Substitutions in a nanobody against a Legionellales ankyrin repeat protein

Target, an ankyrin repeat domain-containing protein from Legionellales: MTLFPKAQRLEILLGQNFSSKTIFHAIAKYPENINNILSLLPEEHWLESFSTQDDAGNTVFHYAAQYPDSFGRILALLSNEQCLEMLKITNNSSSSVLSRVTDDDKNIEMISKRLPLFKIPPKASDRPPLQ

Starting nanobody: QVQLQESGGGLVQAGGSLRLTCALSERISSIPGAGWFRQPPGKEREFVASLSRSGVNTHYTDSVKGRFTISRDNAENTLYLQMNSLKTEDTAVYYCAASRLAVGRNPQNYAYWGQGTQVTVSS

The site combines helices and loops. The binder's second recognition loop, CDR2, meets the target around Leu14, Gln16, Glu44 and Glu48. CDR1 touches target Ser51, and CDR3 reaches target Leu47, Ser51, Glu85 and Ile89. Numbering is sequential along each chain, with no antibody scheme.

All structures and outcomes here are computed, and none is confirmed by experiment. Each variant is built on and compared with the running best, initially the starting nanobody.

Q: Is predicted binding better after S52A, or not?

A: Not better; about the same, so Ser52 stays. This CDR2 serine hydrogen-bonds to target Glu48 and rests against it. Alanine keeps only the packing, which suggests that the bond is dispensable.

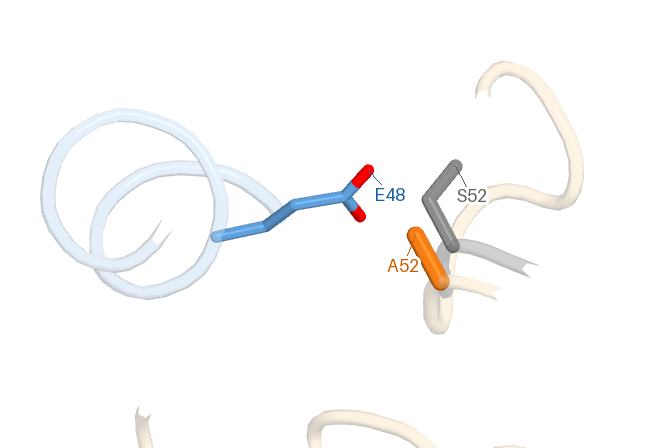
S52A beside target Glu48, with the old side chain gray, the new one orange and the target blue. The close-ups each come from a single predicted structure, whose polar contacts are dashed; some don't hold up in repeat predictions, and the text doesn't count them.

Q: How would you describe the impact of R53K+V56G on binding?

A: Strongly negative in the prediction, and neither is kept. In CDR2, Arg53 hydrogen-bonds to the backbone of target Glu44, while Val56 sits against target Leu10, Glu11 and Leu14. The variant cannot be placed reliably. Removing valine's nonpolar side chain is a plausible cause, but the two effects cannot be separated.

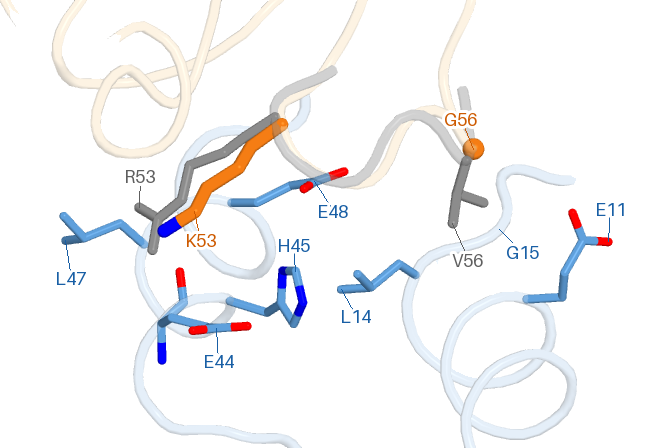
R53K+V56G laid onto the earlier design's pose, near target Glu11, Leu14 and Glu44.

Q: If N57R were the only difference from the running best, would binding remain the same?

A: No, it is predicted to fall sharply, so Asn57 stays. Its amide, in CDR2, hydrogen-bonds to the backbone of target Leu14 and Gln16. With arginine, no dependable pose emerges. The long, charged side chain probably cannot reproduce those close bonds.

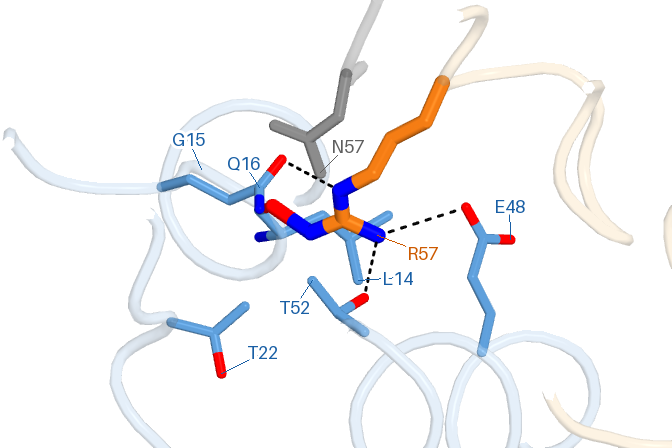
N57R with target Leu14, Gly15, Gln16 and Glu48.

Q: Is predicted binding better after S54H+A102N, or not?

A: It is worse, and the pair is dropped. In CDR2, Ser54 hydrogen-bonds to target Glu48 through both backbone and side chain; histidine instead touches target Leu14 and bonds to target His45. In CDR3, Ala102 leans on target Ile89, whereas asparagine touches target Glu48 and bonds to target Ser51 and Thr52. Packing against target Leu10 and Met86 also disappears. The new bonds apparently fail to repay the losses, though neither substitution can be blamed alone.

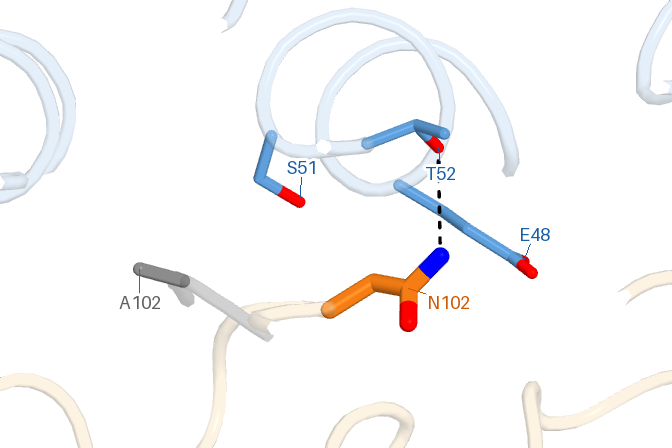
A102N with target Glu48, Ser51 and Thr52, the old binder laid onto the new pose.

Q: What is the impact of S52D+L101Y on binding?

A: The computed effect is very negative, so neither is carried forward. Binder Asp52 replaces a hydrogen bond to target Glu48 with a nearby negative charge, suggesting repulsion. In CDR3, Leu101 lies against target Leu47, Glu85, Met86 and Ile89; tyrosine trades the last of these for target Gln82. Its share of the loss is unclear from this pair.

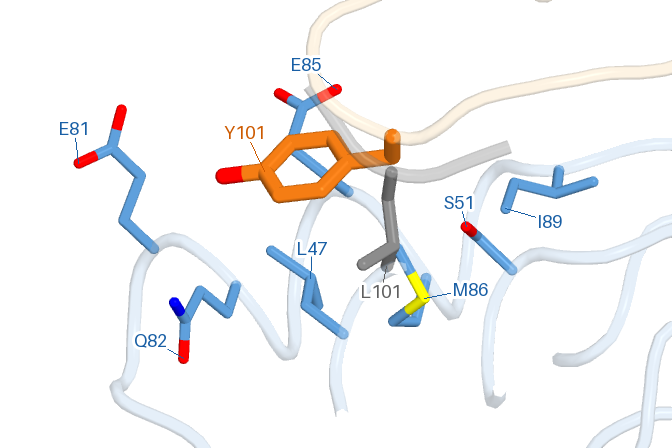
L101Y among target Leu47, Gln82, Glu85, Met86 and Ile89.

Q: With P32A as the only difference, would binding remain the same?

A: Yes, roughly, in the prediction, and Pro32 is retained. This CDR1 proline rests on target Ser51, which alanine hardly reaches. Binder Leu101 also loses touch with target Ile89. Neither contact seems to contribute much.

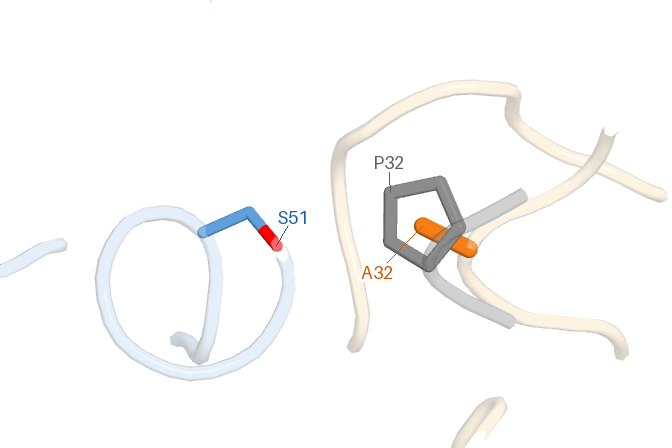
P32A beside target Ser51.

Q: Is predicted binding better after V56W, or not?

A: It is far worse, so Val56 stays. Valine fits against target Leu10, Glu11 and Leu14, while the tryptophan variant has no trustworthy placement. Together with the earlier glycine variant, this suggests a patch suited to a modest nonpolar side chain.

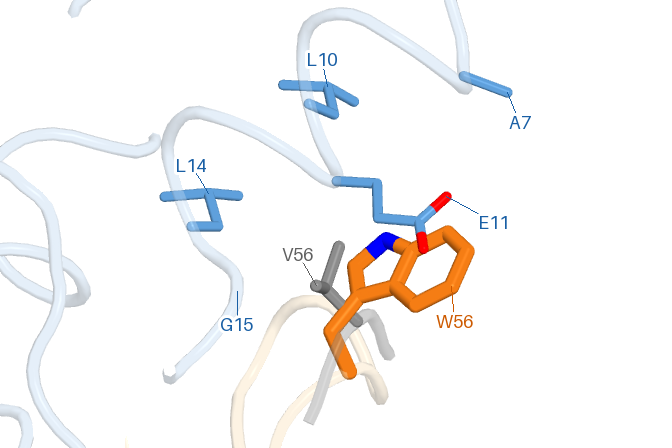
V56W with target Leu10, Glu11 and Leu14.

Q: How would you describe the impact of S52D alone?

A: Severely negative, as modelled, and it is discarded. Serine's hydroxyl bonds to target Glu48, but with aspartate the binder's position becomes uncertain. Since alanine is tolerated, charge repulsion is a likelier cause than the missing bond. This substitution could account for the earlier S52D+L101Y result by itself.

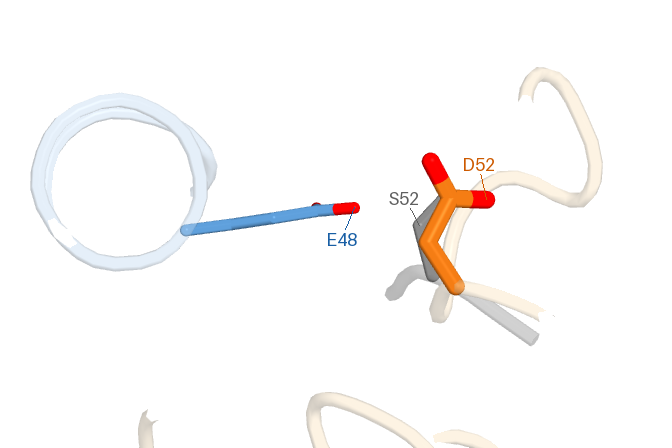
S52D beside target Glu48.

Q: If N57D were the only change, would binding remain the same?

A: No, a large decrease is predicted, and Asn57 stays. Aspartate has asparagine's shape but cannot donate hydrogen bonds to the backbone of target Leu14 and Gln16, and its charge lands near target Glu48. The binder shifts, gaining contacts with target Glu85 while its Ser52 and Ser54 lose bonds to target Glu48.

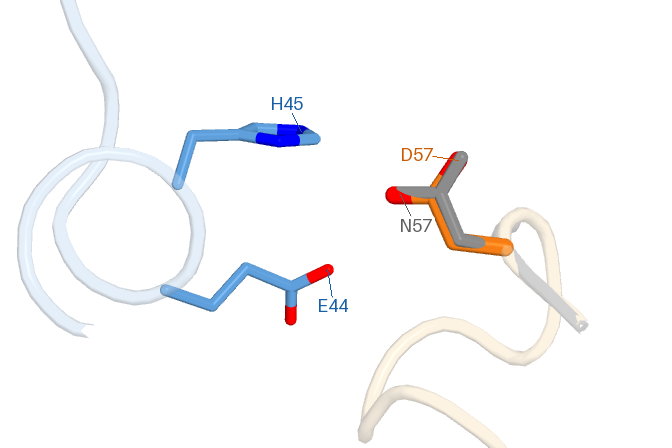
N57D with target Glu44 and His45, the old binder laid onto the new pose.

Q: Is predicted binding better after P32I, or not?

A: Better, yes, and this becomes the running best. Where proline touches target Ser51, isoleucine reaches target Leu47 and Glu48. Target Ile89 now meets binder Asn109 in place of binder Leu101. The larger nonpolar side chain probably covers the leucine and the glutamate's carbon stem in a way proline and alanine cannot.

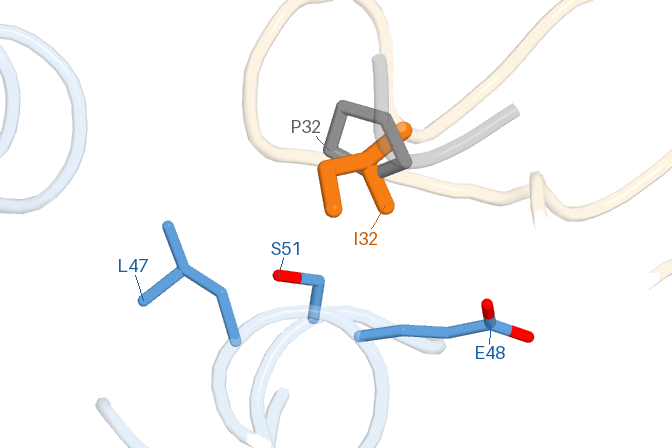
P32I with target Leu47, Glu48 and Ser51.

Q: How would you describe the impact of S54F on binding?

A: Heavily negative in the prediction, so Ser54 remains. Phenylalanine lies against target Glu44, His45 and Glu48 and keeps the backbone bond to Glu48, but the side-chain bond is gone. Binder Asn57 also loses its bond to target Gln16. Bulk appears to be a poor replacement for this small hydroxyl.

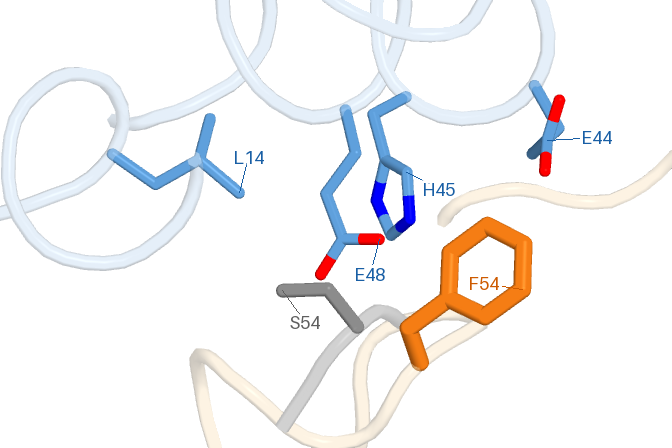
S54F among target Leu14, Glu44, His45 and Glu48.

Q: If L101M were the only difference from the running best, would binding remain the same?

A: No, it is predicted to increase, and Met101 joins Ile32 in the running best. Leucine and methionine here both touch target Leu47, Gln82, Glu85 and Met86, with a backbone bond to target Ser51. The unchanged contacts do not explain the gain.

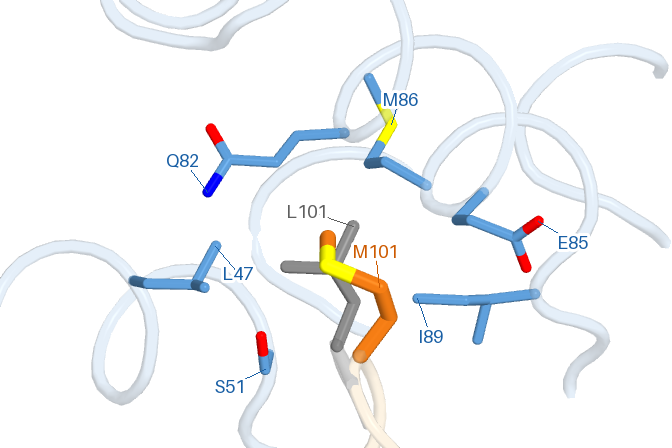
L101M with target Leu47, Ser51, Gln82, Glu85 and Met86.

Q: Is predicted binding better after H59M, or not?

A: Not better; essentially unchanged, so His59 stays. This CDR2 histidine hydrogen-bonds to target Gln16, while methionine only grazes target Gln16, Thr52 and Gln53. The bond appears to matter little.

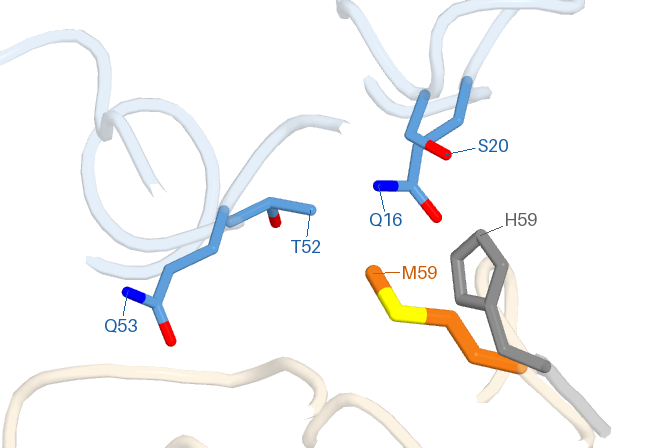
H59M near target Gln16, Thr52 and Gln53.

Q: What impact does M101Y+R105N have on binding?

A: A negligible one, as computed, and the pair is not adopted. Binder Tyr101 keeps most of methionine's contacts but leaves target Leu47. Also in CDR3, Arg105 merely brushes target Ser20 and Asp55, and asparagine is similarly peripheral at target Asn92. Position 101 seems to accept a ring, although the substitutions could offset each other.

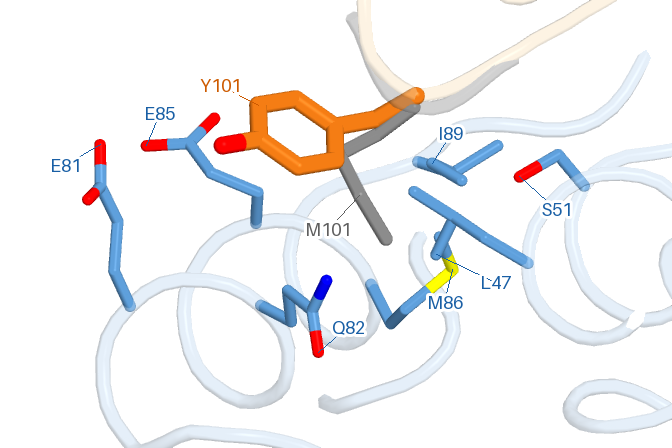
M101Y among target Leu47, Gln82, Glu85 and Met86.

Q: With N57E as the only change, would binding remain the same?

A: No, it is expected to decrease, and Asn57 is kept. Glutamate touches target Gly15 and Gln16 and bonds to the latter's backbone, but the bond to target Leu14 is lost. As with arginine and aspartate, the likely lesson is that this stretch of backbone prefers a short, neutral amide.

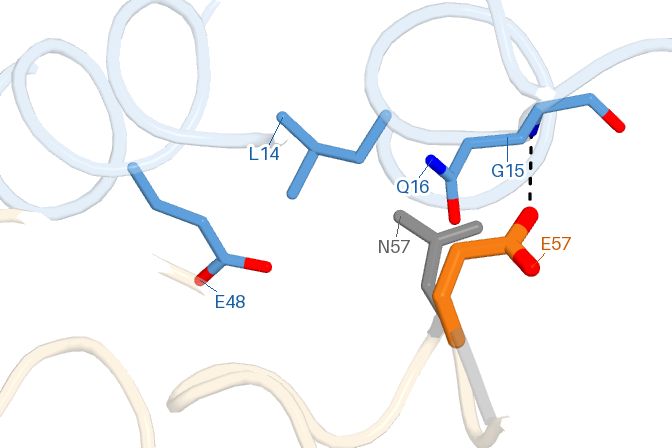
N57E with target Leu14, Gly15, Gln16 and Glu48.

Q: Is predicted binding better after S52Y+G104Q, or not?

A: Better, yes, and both enter the running best. Binder Tyr52 gives up serine's hydrogen bond but lies against target Glu48 and Thr52. In CDR3, Gly104 scarcely meets target Gln53, whereas glutamine hydrogen-bonds with it through both backbone and side chain. Nearby, binder Met101 gains packing against target Ser51 and Ile89, while binder Met101 and Val103 lose backbone bonds to that serine. Either substitution, or both, may supply the gain.

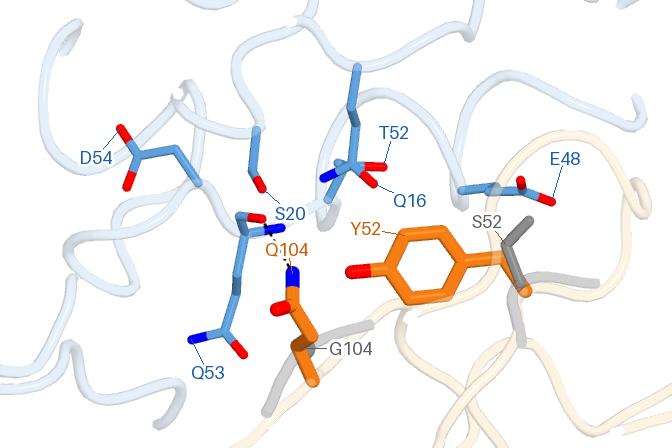
S52Y+G104Q with target Glu48, Thr52 and Gln53.

Q: How would you describe the impact of R100S on binding?

A: Negligible in the prediction, so Arg100 stays. This CDR3 arginine now rests against target Glu85, while serine only skims target Leu47 and Glu85. A positive charge here seems unnecessary despite the acidic neighbor.

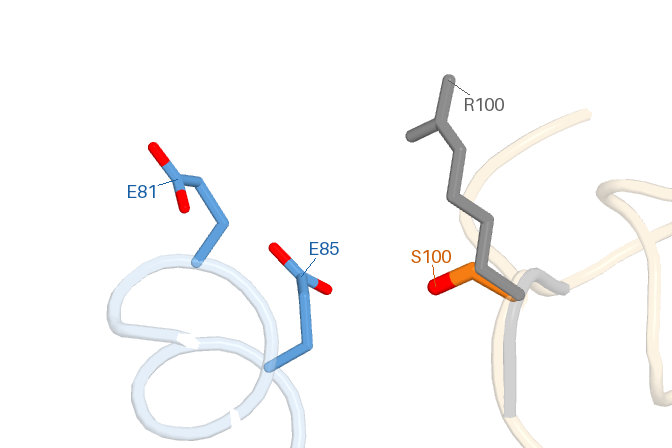
R100S near target Glu81 and Glu85.

The overall best design carries P32I+S52Y+L101M+G104Q. Its predicted binding is far better than that of the starting nanobody, and its interface is modelled with confidence.

Final nanobody: QVQLQESGGGLVQAGGSLRLTCALSERISSIIGAGWFRQPPGKEREFVASLYRSGVNTHYTDSVKGRFTISRDNAENTLYLQMNSLKTEDTAVYYCAASRMAVQRNPQNYAYWGQGTQVTVSS

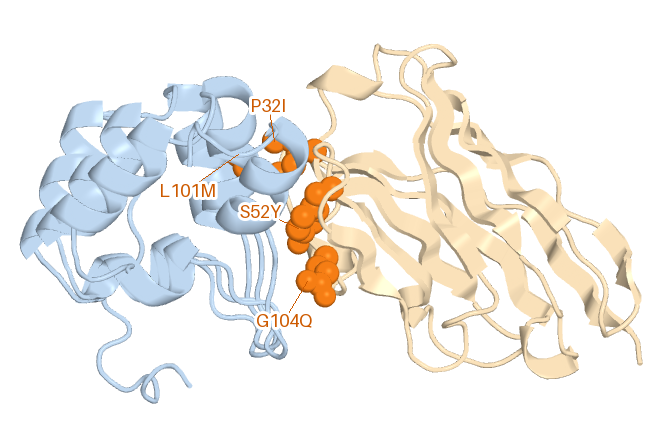
The final complex, with the target pale blue, the binder pale orange and side chains that differ from the start as orange spheres.

The predictions favor a binder that keeps a closely fitted CDR2: a small hydroxyl at Ser54 for target Glu48, a compact nonpolar Val56 against target Glu11 and Leu14, and a neutral amide at Asn57 for the backbone of target Leu14 and Gln16. They reward nonpolar packing around target Leu47, supplied by binder Ile32 and Met101. They also favor binder Tyr52 and Gln104 as a pair, covering target Glu48, Thr52 and Gln53. Binder positions 59 and 100 appear more forgiving.

The changes they disfavor in the binder are a negative charge at 52 beside target Glu48, either charge at 57, and bulky rings at 54 or 56. Removing the side chain at 56 is also suspect, though that evidence comes from a paired substitution.